The binder covers a mostly helical patch on an acylphosphatase from Euryarchaeota, where a tryptophan, an isoleucine and a valine lie among charged and polar side chains. The binder itself is a helical miniprotein of 70 residues. All structures and binding effects here are model predictions, and experiments might show otherwise.

Target sequence: MEEHREEWETPLPGGAPAAQGSMVKTIEIRISGKVQRVGMRNCIRTLAGRLNIRGEVMNLPDGTVYALATGDPIVLEKFVSMIYSCPRAVIRDLDIRDHRLLTFPDFQVKRIE

Starting binder sequence: QSFFDLILENWRVFMRRLREAQRRGASKKELDAIREESKREFRERARAAGFQEELDSPRGRSLIDIFFSP

The two are predicted to dock like this:
């Protein structure tokens, strides 16, 4: 059941999800440092909206910020790089792992607290 | 070297120029000029590197718009 792996051919810049299984992936992001109560979740949501990235971001009880992000693999690299530019946050560590593909209708701030 | 490596490299240069101009209080007109110059420079470099097909593709056009936005 392997359809497409990494094809050049299918950018879908609109509000619709990218072509099924061809030009998107999901990454898991865990951010530690002075990253809660500094506007970081809202900064990440704004970045995701500008980059047409879907997913969610939340504060975890351990003081980290956790995100799932689905989008074009190269655009995800810009997204991650721009997280370091969020004002007031001091990032000590930013861990990225591949995740199984998830689809999201938008990018939302979620609460766990 | 890939098209993706080239766009990432040129995006980092664009962002440095944009941030420096913002620190100096540059006008919107000046920031827009930096954006357009950076896009032009990237297209020239990509053509010279043999990436004309990528530049003309829907994904390539979309990536340029995405990467060279503030």
């Amino acid at each position: 059941m392997e359809e497409h792996r990494e094809e050049w051919e299918t950018p879908l810049p609109g509000g619709a999800p990218a072509a099924q299984g061809s030009m998107v992936k999901t990454i898991e992001i865990r951010i530690s440092g002075k990253v809660q109560r500094v506007g970081m979740r809202n900064c990440i949501r704004t970045l995701a909206g500008r980059l047409n990235i879907r997913g969610e971001v939340m504060n975890l009880p351990d003081g980290t910020v956790y995100a799932l992000a689905t989008g074009d693999p190269i655009v995800l690299e810009k997204f991650v790089s721009m997280i370091y530019s969020c004002p007031r946050a001091v990032i000590r560590d930013l861990d990225i792992r591949d995740h199984r593909l998830l689809t999201f209708p938008d990018f939302q701030v979620k609460r766990i607290e | 070297q890939s098209f993706f490596d080239l766009i990432l490299e040129n995006w980092r240069v664009f962002m440095r120029r944009l941030r420096e101009a913002q620190r100096r209080g540059a006008s919107k007109k000046e920031l827009d000029a930096i954006r357009e110059e950076s896009k032009r420079e990237f297209r020239e470099r990509a053509r010279a590197a043999g990436f004309q097909e990528e530049l003309d593709s829907p994904r390539g056009r979309s990536l340029i718009d995405i990467f060279f936005s503030p």

Binder helices 1 and 4 supply most of the starting interface. Each mutant is made from, and compared with, the best binder so far, called the parent.

## Mutant 1

Glu54Arg/Arg59Val/Pro70Tyr alters the binder's C-terminal region. Glu54 rests against target Trp8, Arg59 packs against target Trp8 and Met23 and forms a salt bridge with Asp72, and Pro70 grazes target Arg50. The combination is predicted to be severely damaging. No reliable binding position emerges, perhaps because valine cannot replace arginine's reach or charge.

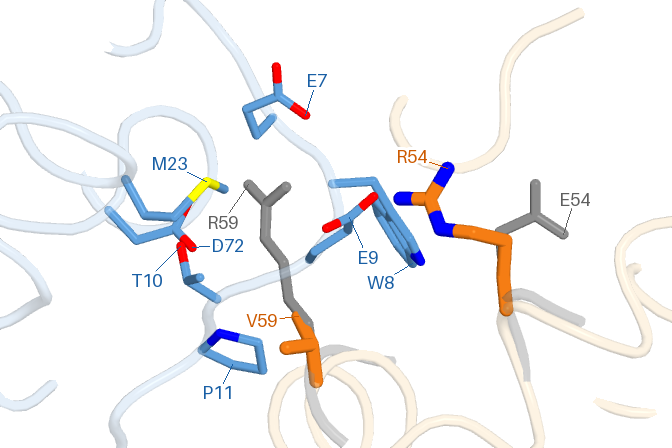
Arg59Val and Glu54Arg are overlaid on the parent's pose near target Trp8, Met23 and Asp72, with old side chains gray, new ones orange and target residues blue. Only one of the repeated predictions is pictured each time, with dashes for its possible hydrogen bonds; some don't hold up in repeat predictions, and the text doesn't count them.

## Mutant 2

Phe3Tyr/Pro58Ile/Arg59Lys changes Phe3, which touches target Trp8, Pro58, which has no stable contact, and the salt-bridging Arg59. It scores far below the parent and cannot be placed with confidence. Positive charge alone may be insufficient at position 59, although the other mutations could be responsible.

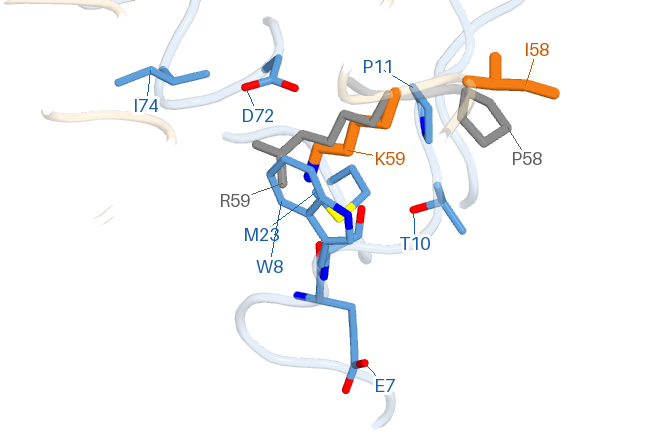
Arg59Lys and Pro58Ile are overlaid on the parent's pose near target Trp8 and Asp72.

## Mutant 3

Trp11Tyr/Arg59Ile/Leu63Met replaces Arg59 together with Trp11, which lies against target Lys78, Ser81 and Met82, and Leu63, which meets target Trp8 and Ile74. The result is computed to be highly unfavorable. Its placement is uncertain, plausibly because both contact helices are disturbed.

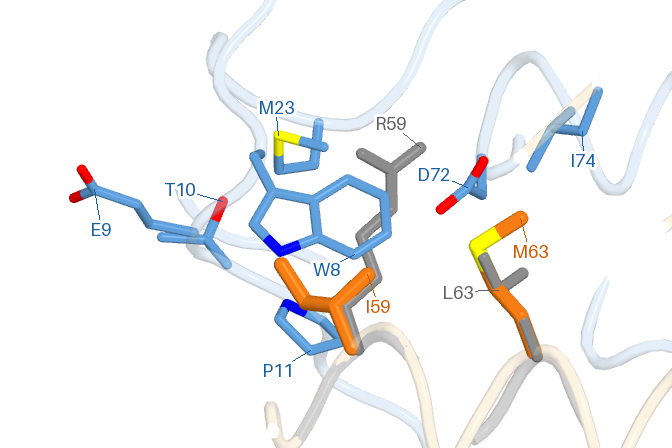
Arg59Ile and Leu63Met are overlaid on the parent's pose near target Trp8, Asp72 and Ile74.

## Mutant 4

Phe4Gly removes a ring in helix 1 that contacts target Trp8 and Ile74. It is predicted to be strongly advantageous and becomes the parent. Gly4 only brushes Ile74, and the binder shifts: Phe3 and Glu54 leave target Trp8, and Arg19 loses its hydrogen bond to target Ser85. These losses do not explain the gain, but the bulky ring may have prevented a better overall fit.

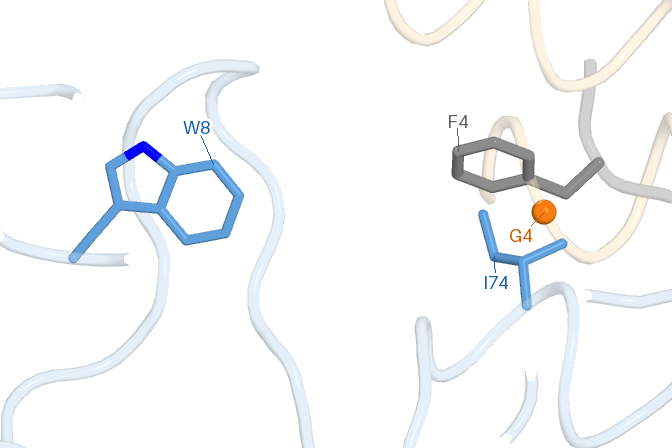
Phe4Gly is shown with target Trp8 and Ile74.

## Mutant 5

Leu8Met/Arg12Phe/Arg19Glu lies along helix 1, where Leu8 now contacts target Glu77 and Lys78, Arg12 hydrogen-bonds to target Ser81, and Arg19 skims target Ser85. The mutant scores above the parent, and all three mutations carry forward. Met8 keeps leucine's partners, Phe12 grazes Ser81, and Glu19 makes no lasting contact. Flexible methionine may fit the long target side chains better, but this mutant does not isolate its effect.

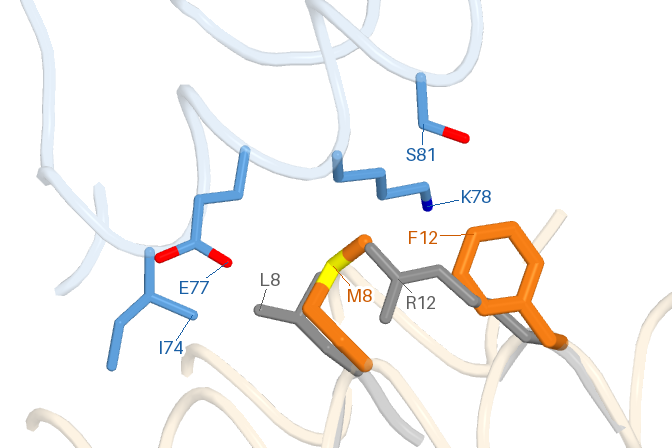
Leu8Met and Arg12Phe are shown with target Glu77, Lys78 and Ser81.

## Mutant 6

Gly4Tyr/Phe12Leu/Arg59Ala changes two residues in light contact with target Ile74 and Ser81, respectively, and the arginine paired with target Asp72. It is predicted to be very harmful. No dependable complex results, with the missing salt bridge and renewed bulk at position 4 both possible causes.

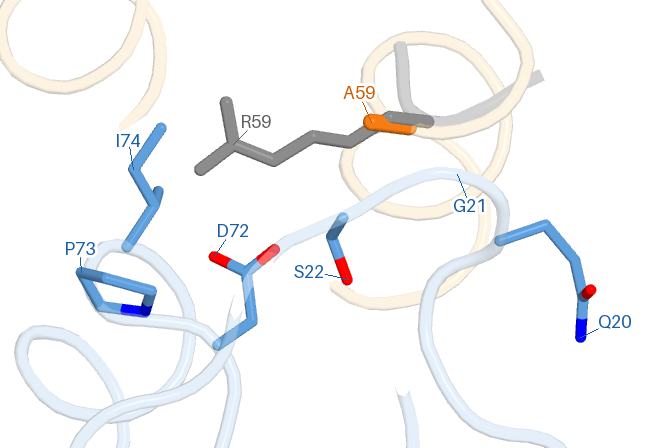
Arg59Ala is overlaid on the parent's pose near target Asp72.

## Mutant 7

In Trp11Arg/Asp32Trp/Ser62Ala, only Trp11 has steady partners beforehand, target Lys78, Ser81 and Met82. The mutant scores far below the parent, with no clear binding position. Arginine probably covers this surface poorly and brings a like charge toward the target lysine.

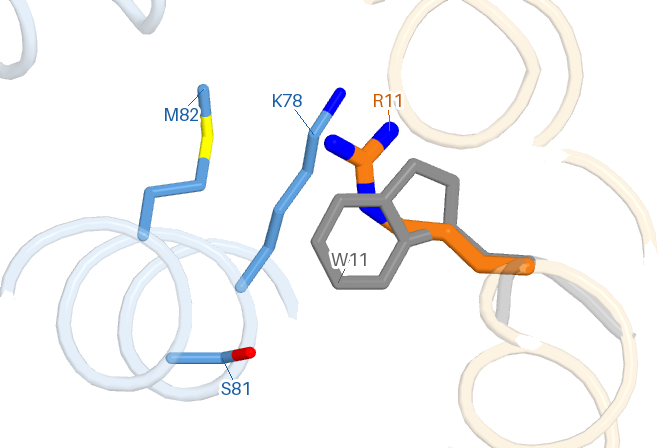
Trp11Arg is overlaid on the parent's pose near target Lys78, Ser81 and Met82.

## Mutant 8

Phe3Arg/Gly4Ile/Trp11Leu replaces the same tryptophan and two residues that skim target Ile74. This set is computed to be strongly unfavorable, and its placement is unresolved. Leucine is hydrophobic but may be too small to substitute for the indole ring, though the other changes cloud the comparison.

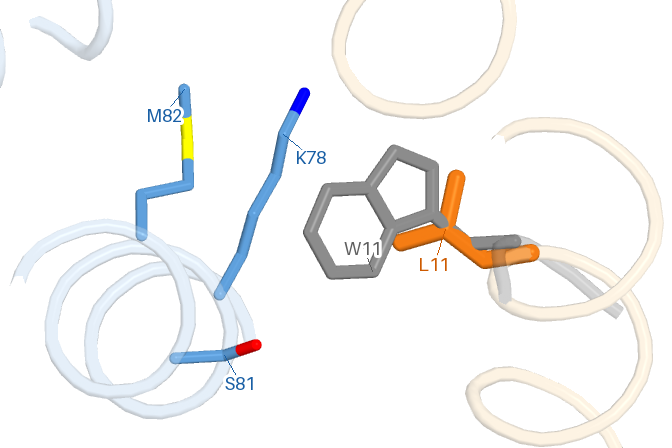
Trp11Leu is overlaid on the parent's pose near target Lys78, Ser81 and Met82.

## Mutant 9

Met8Asp/Ser62Glu/Ile66Tyr affects Met8, lying against target Glu77 and Lys78, the noncontacting Ser62, and Ile66, which touches target Val75 and makes a backbone hydrogen bond to Lys78. It is predicted to be severely damaging. The complex is uncertain, but Asp8 could repel target Glu77, and Tyr66 could crowd target Val75.

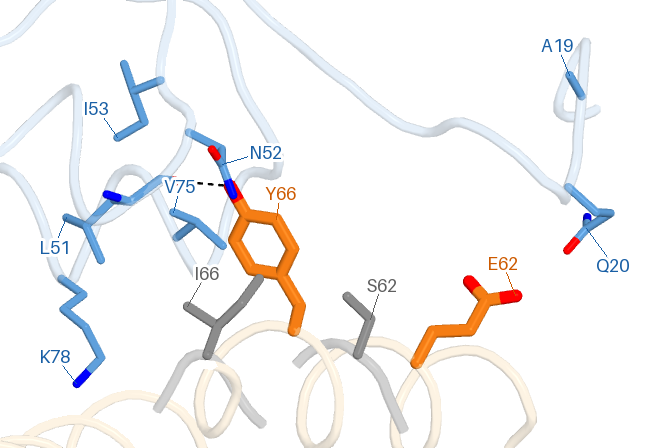
Ile66Tyr and Ser62Glu are shown with target Leu51, Val75 and Lys78.

## Mutant 10

Phe3Val/Phe12Gln/Phe67Asp removes three rings. Phe3 and Phe12 make only glancing contacts, whereas Phe67 sits against target Ile74 and Lys78. The mutant scores far below the parent and finds no convincing position. A carboxylate beside the nonpolar target isoleucine is a likely liability.

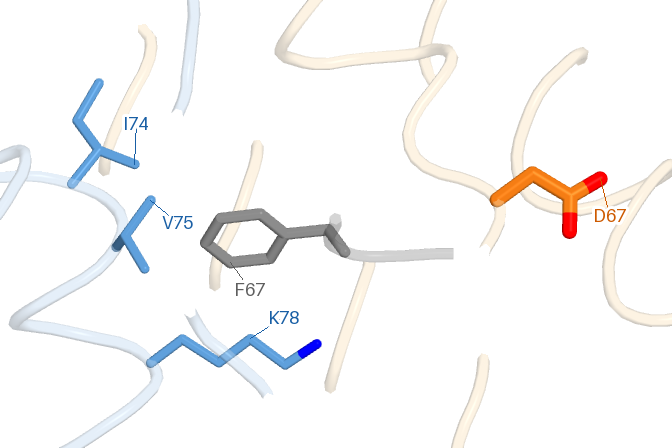
Phe67Asp is overlaid on the parent's pose near target Ile74, Val75 and Lys78.

## Mutant 11

Met8Leu restores the starting residue at the position facing target Glu77 and Lys78. The exchange is predicted to be very harmful. Leu8 hardly reaches either partner, suggesting that methionine's longer, unbranched chain matters in this background.

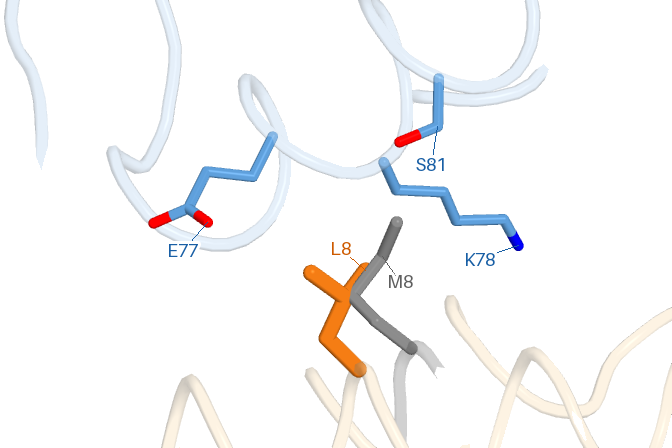
Met8Leu is shown with target Glu77, Lys78 and Ser81.

## Mutant 12

Arg59His changes only the salt-bridge partner of target Asp72. It is computed to be highly unfavorable. His59 hydrogen-bonds to the aspartate and the binder shifts, so a shorter, mostly neutral side chain appears to be a poor replacement for arginine.

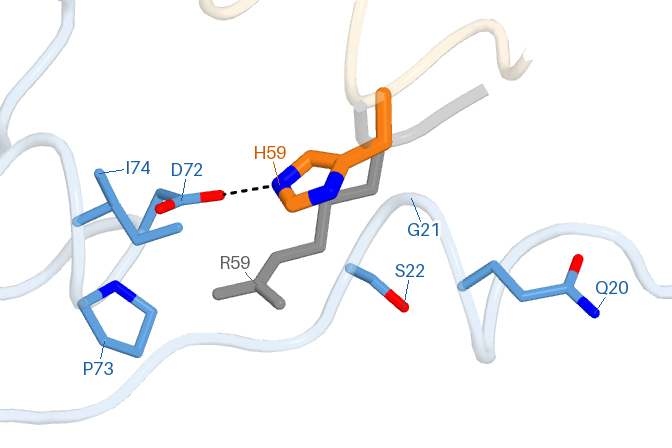
Arg59His is shown with target Asp72, Pro73 and Ile74.

## Mutant 13

Trp11Lys/Pro58Glu/Arg59Leu replaces the ring lying on target Lys78, Ser81 and Met82, a proline without steady contacts, and the partner of target Asp72. The mutant scores far below the parent. It cannot be positioned reliably, probably because aromatic packing and the ion pair disappear together.

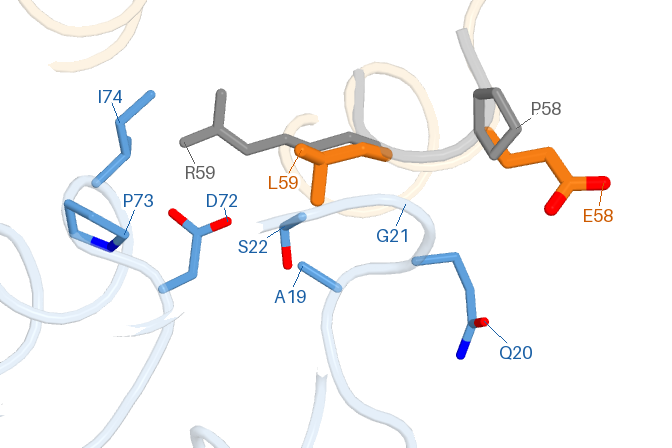
Arg59Leu and Pro58Glu are overlaid on the parent's pose near target Gly21 and Asp72.

## Mutant 14

Phe67Met puts a flexible chain in place of the ring contacting target Ile74 and Lys78. It is predicted to be tolerated, with essentially no change, and the parent is retained. Met67 keeps both contacts, and it and binder Ser69 gain backbone hydrogen bonds to Lys78. Binder Met8 loses contact with that lysine, while binder Asp5 no longer sits near the like-charged target Glu77. Position 67 apparently does not require an aromatic ring.

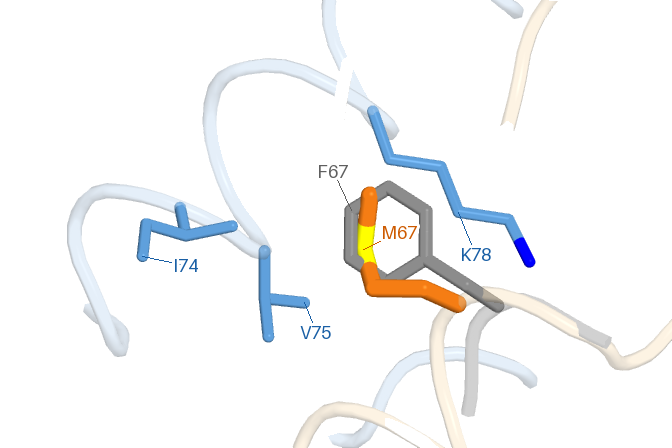
Phe67Met is shown with target Ile74, Val75 and Lys78.

## Mutant 15

Phe12Arg/Glu19Arg/Phe67Ile restores two starting arginines and replaces the ring on target Ile74 and Lys78. Beforehand, Phe12 grazes target Ser81 and Glu19 has no stable partner. The combination is predicted to be helpful and becomes the parent.

Arg12 forms a salt bridge with target Glu77, Arg19 brushes target Ser85, and Ile67 keeps the ring's contacts while adding a backbone hydrogen bond to target Lys78. Binder Phe3 and Glu54 return to target Trp8, and binder Met8 reaches target Ile74. Charge pairing and broader packing may both contribute, so no single mutation takes the credit.

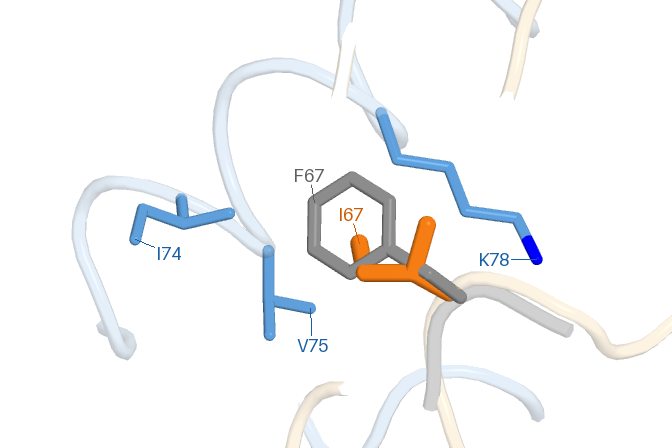
Phe67Ile is shown with target Ile74, Val75 and Lys78, with the old binder overlaid on the new pose.

## Mutant 16

Ser57His/Pro58Thr/Arg59Phe alters the entry to helix 4. Ser57 hydrogen-bonds to target Trp8, and Pro58 skims target Glu9. Arg59 now contacts target Trp8 and Met23, hydrogen-bonds to the Trp8 backbone and pairs with Asp72. The change is predicted to be severely damaging. No trustworthy placement remains, plausibly because this polar network is dismantled.

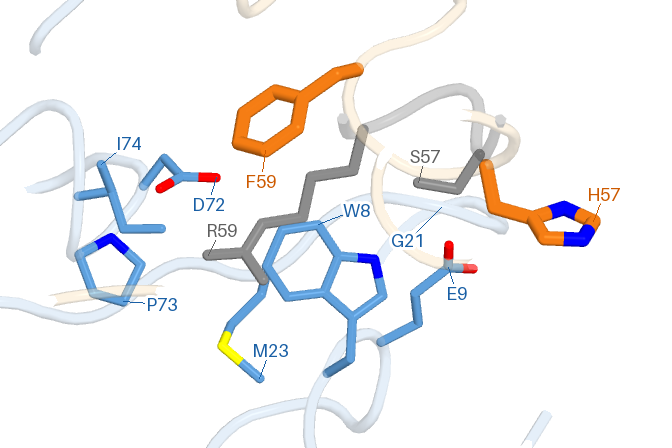
Arg59Phe and Ser57His are overlaid on the parent's pose near target Trp8, Met23 and Asp72.

## Mutant 17

Arg12Pro removes the helix 1 partner of target Glu77. It scores below the parent. Pro12 makes no steady contact, and the binder shifts. Its Ile7, Leu63 and Ile66 gain contacts with target Ile74, Asp72 and Leu51, respectively, while its Phe3 and Glu54 leave target Trp8 and its Met8 leaves Ile74. The cost may reflect both the lost salt bridge and proline's strain on a helix.

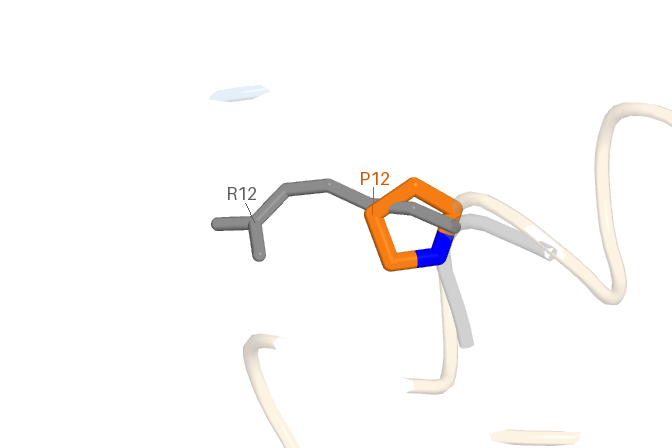
Arg12Pro is shown with the old binder overlaid on the new pose and no target residue near enough to draw.

## Mutant 18

Ser57Phe changes just the loop residue that hydrogen-bonds to target Trp8. It is computed to be strongly unfavorable, leaving the binding position undefined. A phenyl ring lacks serine's hydroxyl and may be too large for this site.

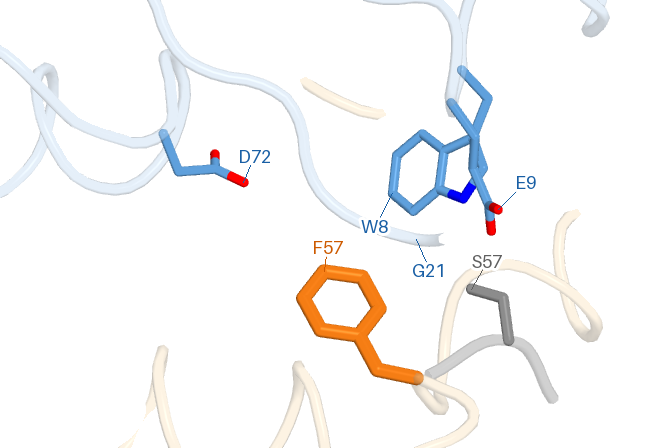
Ser57Phe is overlaid on the parent's pose near target Trp8 and Glu9.

## Mutant 19

Phe3Leu/Trp11Ser/Glu53Asn replaces Phe3 on target Trp8, Trp11 on target Lys78, Ser81 and Met82, and the noncontacting Glu53. It is predicted to be very harmful. The binder again lacks a reliable position, most plausibly because serine cannot cover the surface that tryptophan does.

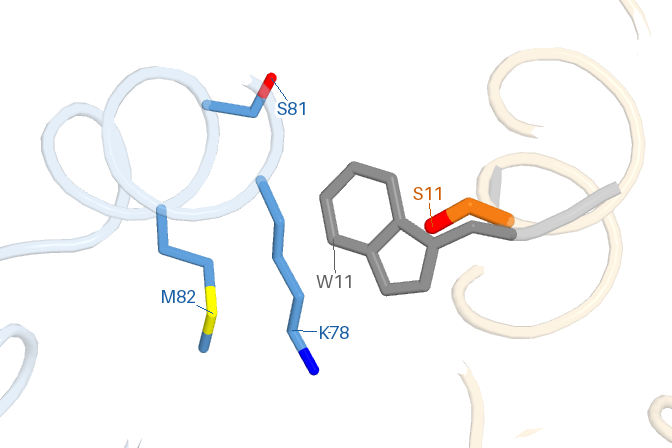
Trp11Ser is overlaid on the parent's pose near target Lys78, Ser81 and Met82.

## The resulting design

The best design overall is mutant 15, which scores far above the start and has a confidently predicted interface. Its net change is Phe4Gly/Leu8Met/Phe67Ile.

Final binder sequence: QSFGDLIMENWRVFMRRLREAQRRGASKKELDAIREESKREFRERARAAGFQEELDSPRGRSLIDIIFSP

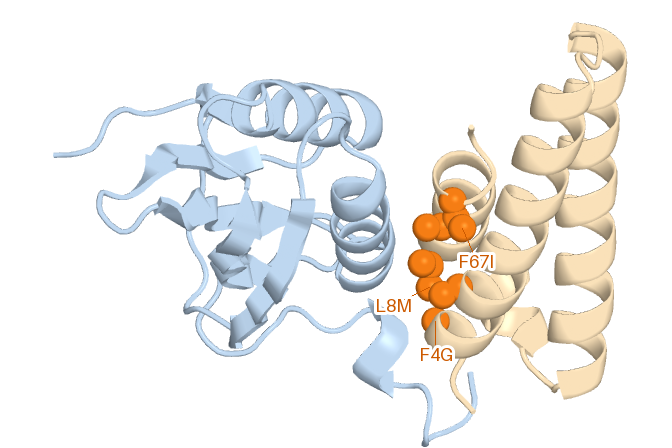
The final complex shows the target in pale blue and the binder in pale orange, with side chains that differ from the start as orange spheres.

The predictions favor a binder that covers target Trp8, Ile74 and Lys78 and pairs arginines with the nearby acids. In helix 1, this means glycine at position 4, methionine at 8, a broad tryptophan at 11 and arginine at 12 facing target Glu77. Further along the binder, they favor a small, hydrogen-bonding serine at 57, arginine at 59 facing target Asp72, and nonpolar side chains at 63, 66 and 67. Binder Phe3 and Glu54 complete the packing around target Trp8.

Single mutations argue against phenylalanine at binder position 4 or 57, leucine at 8, proline at 12 and histidine at 59. The predictions also disfavor replacing Trp11 or placing aspartate at 8 or 67, although that evidence comes only from combined mutations.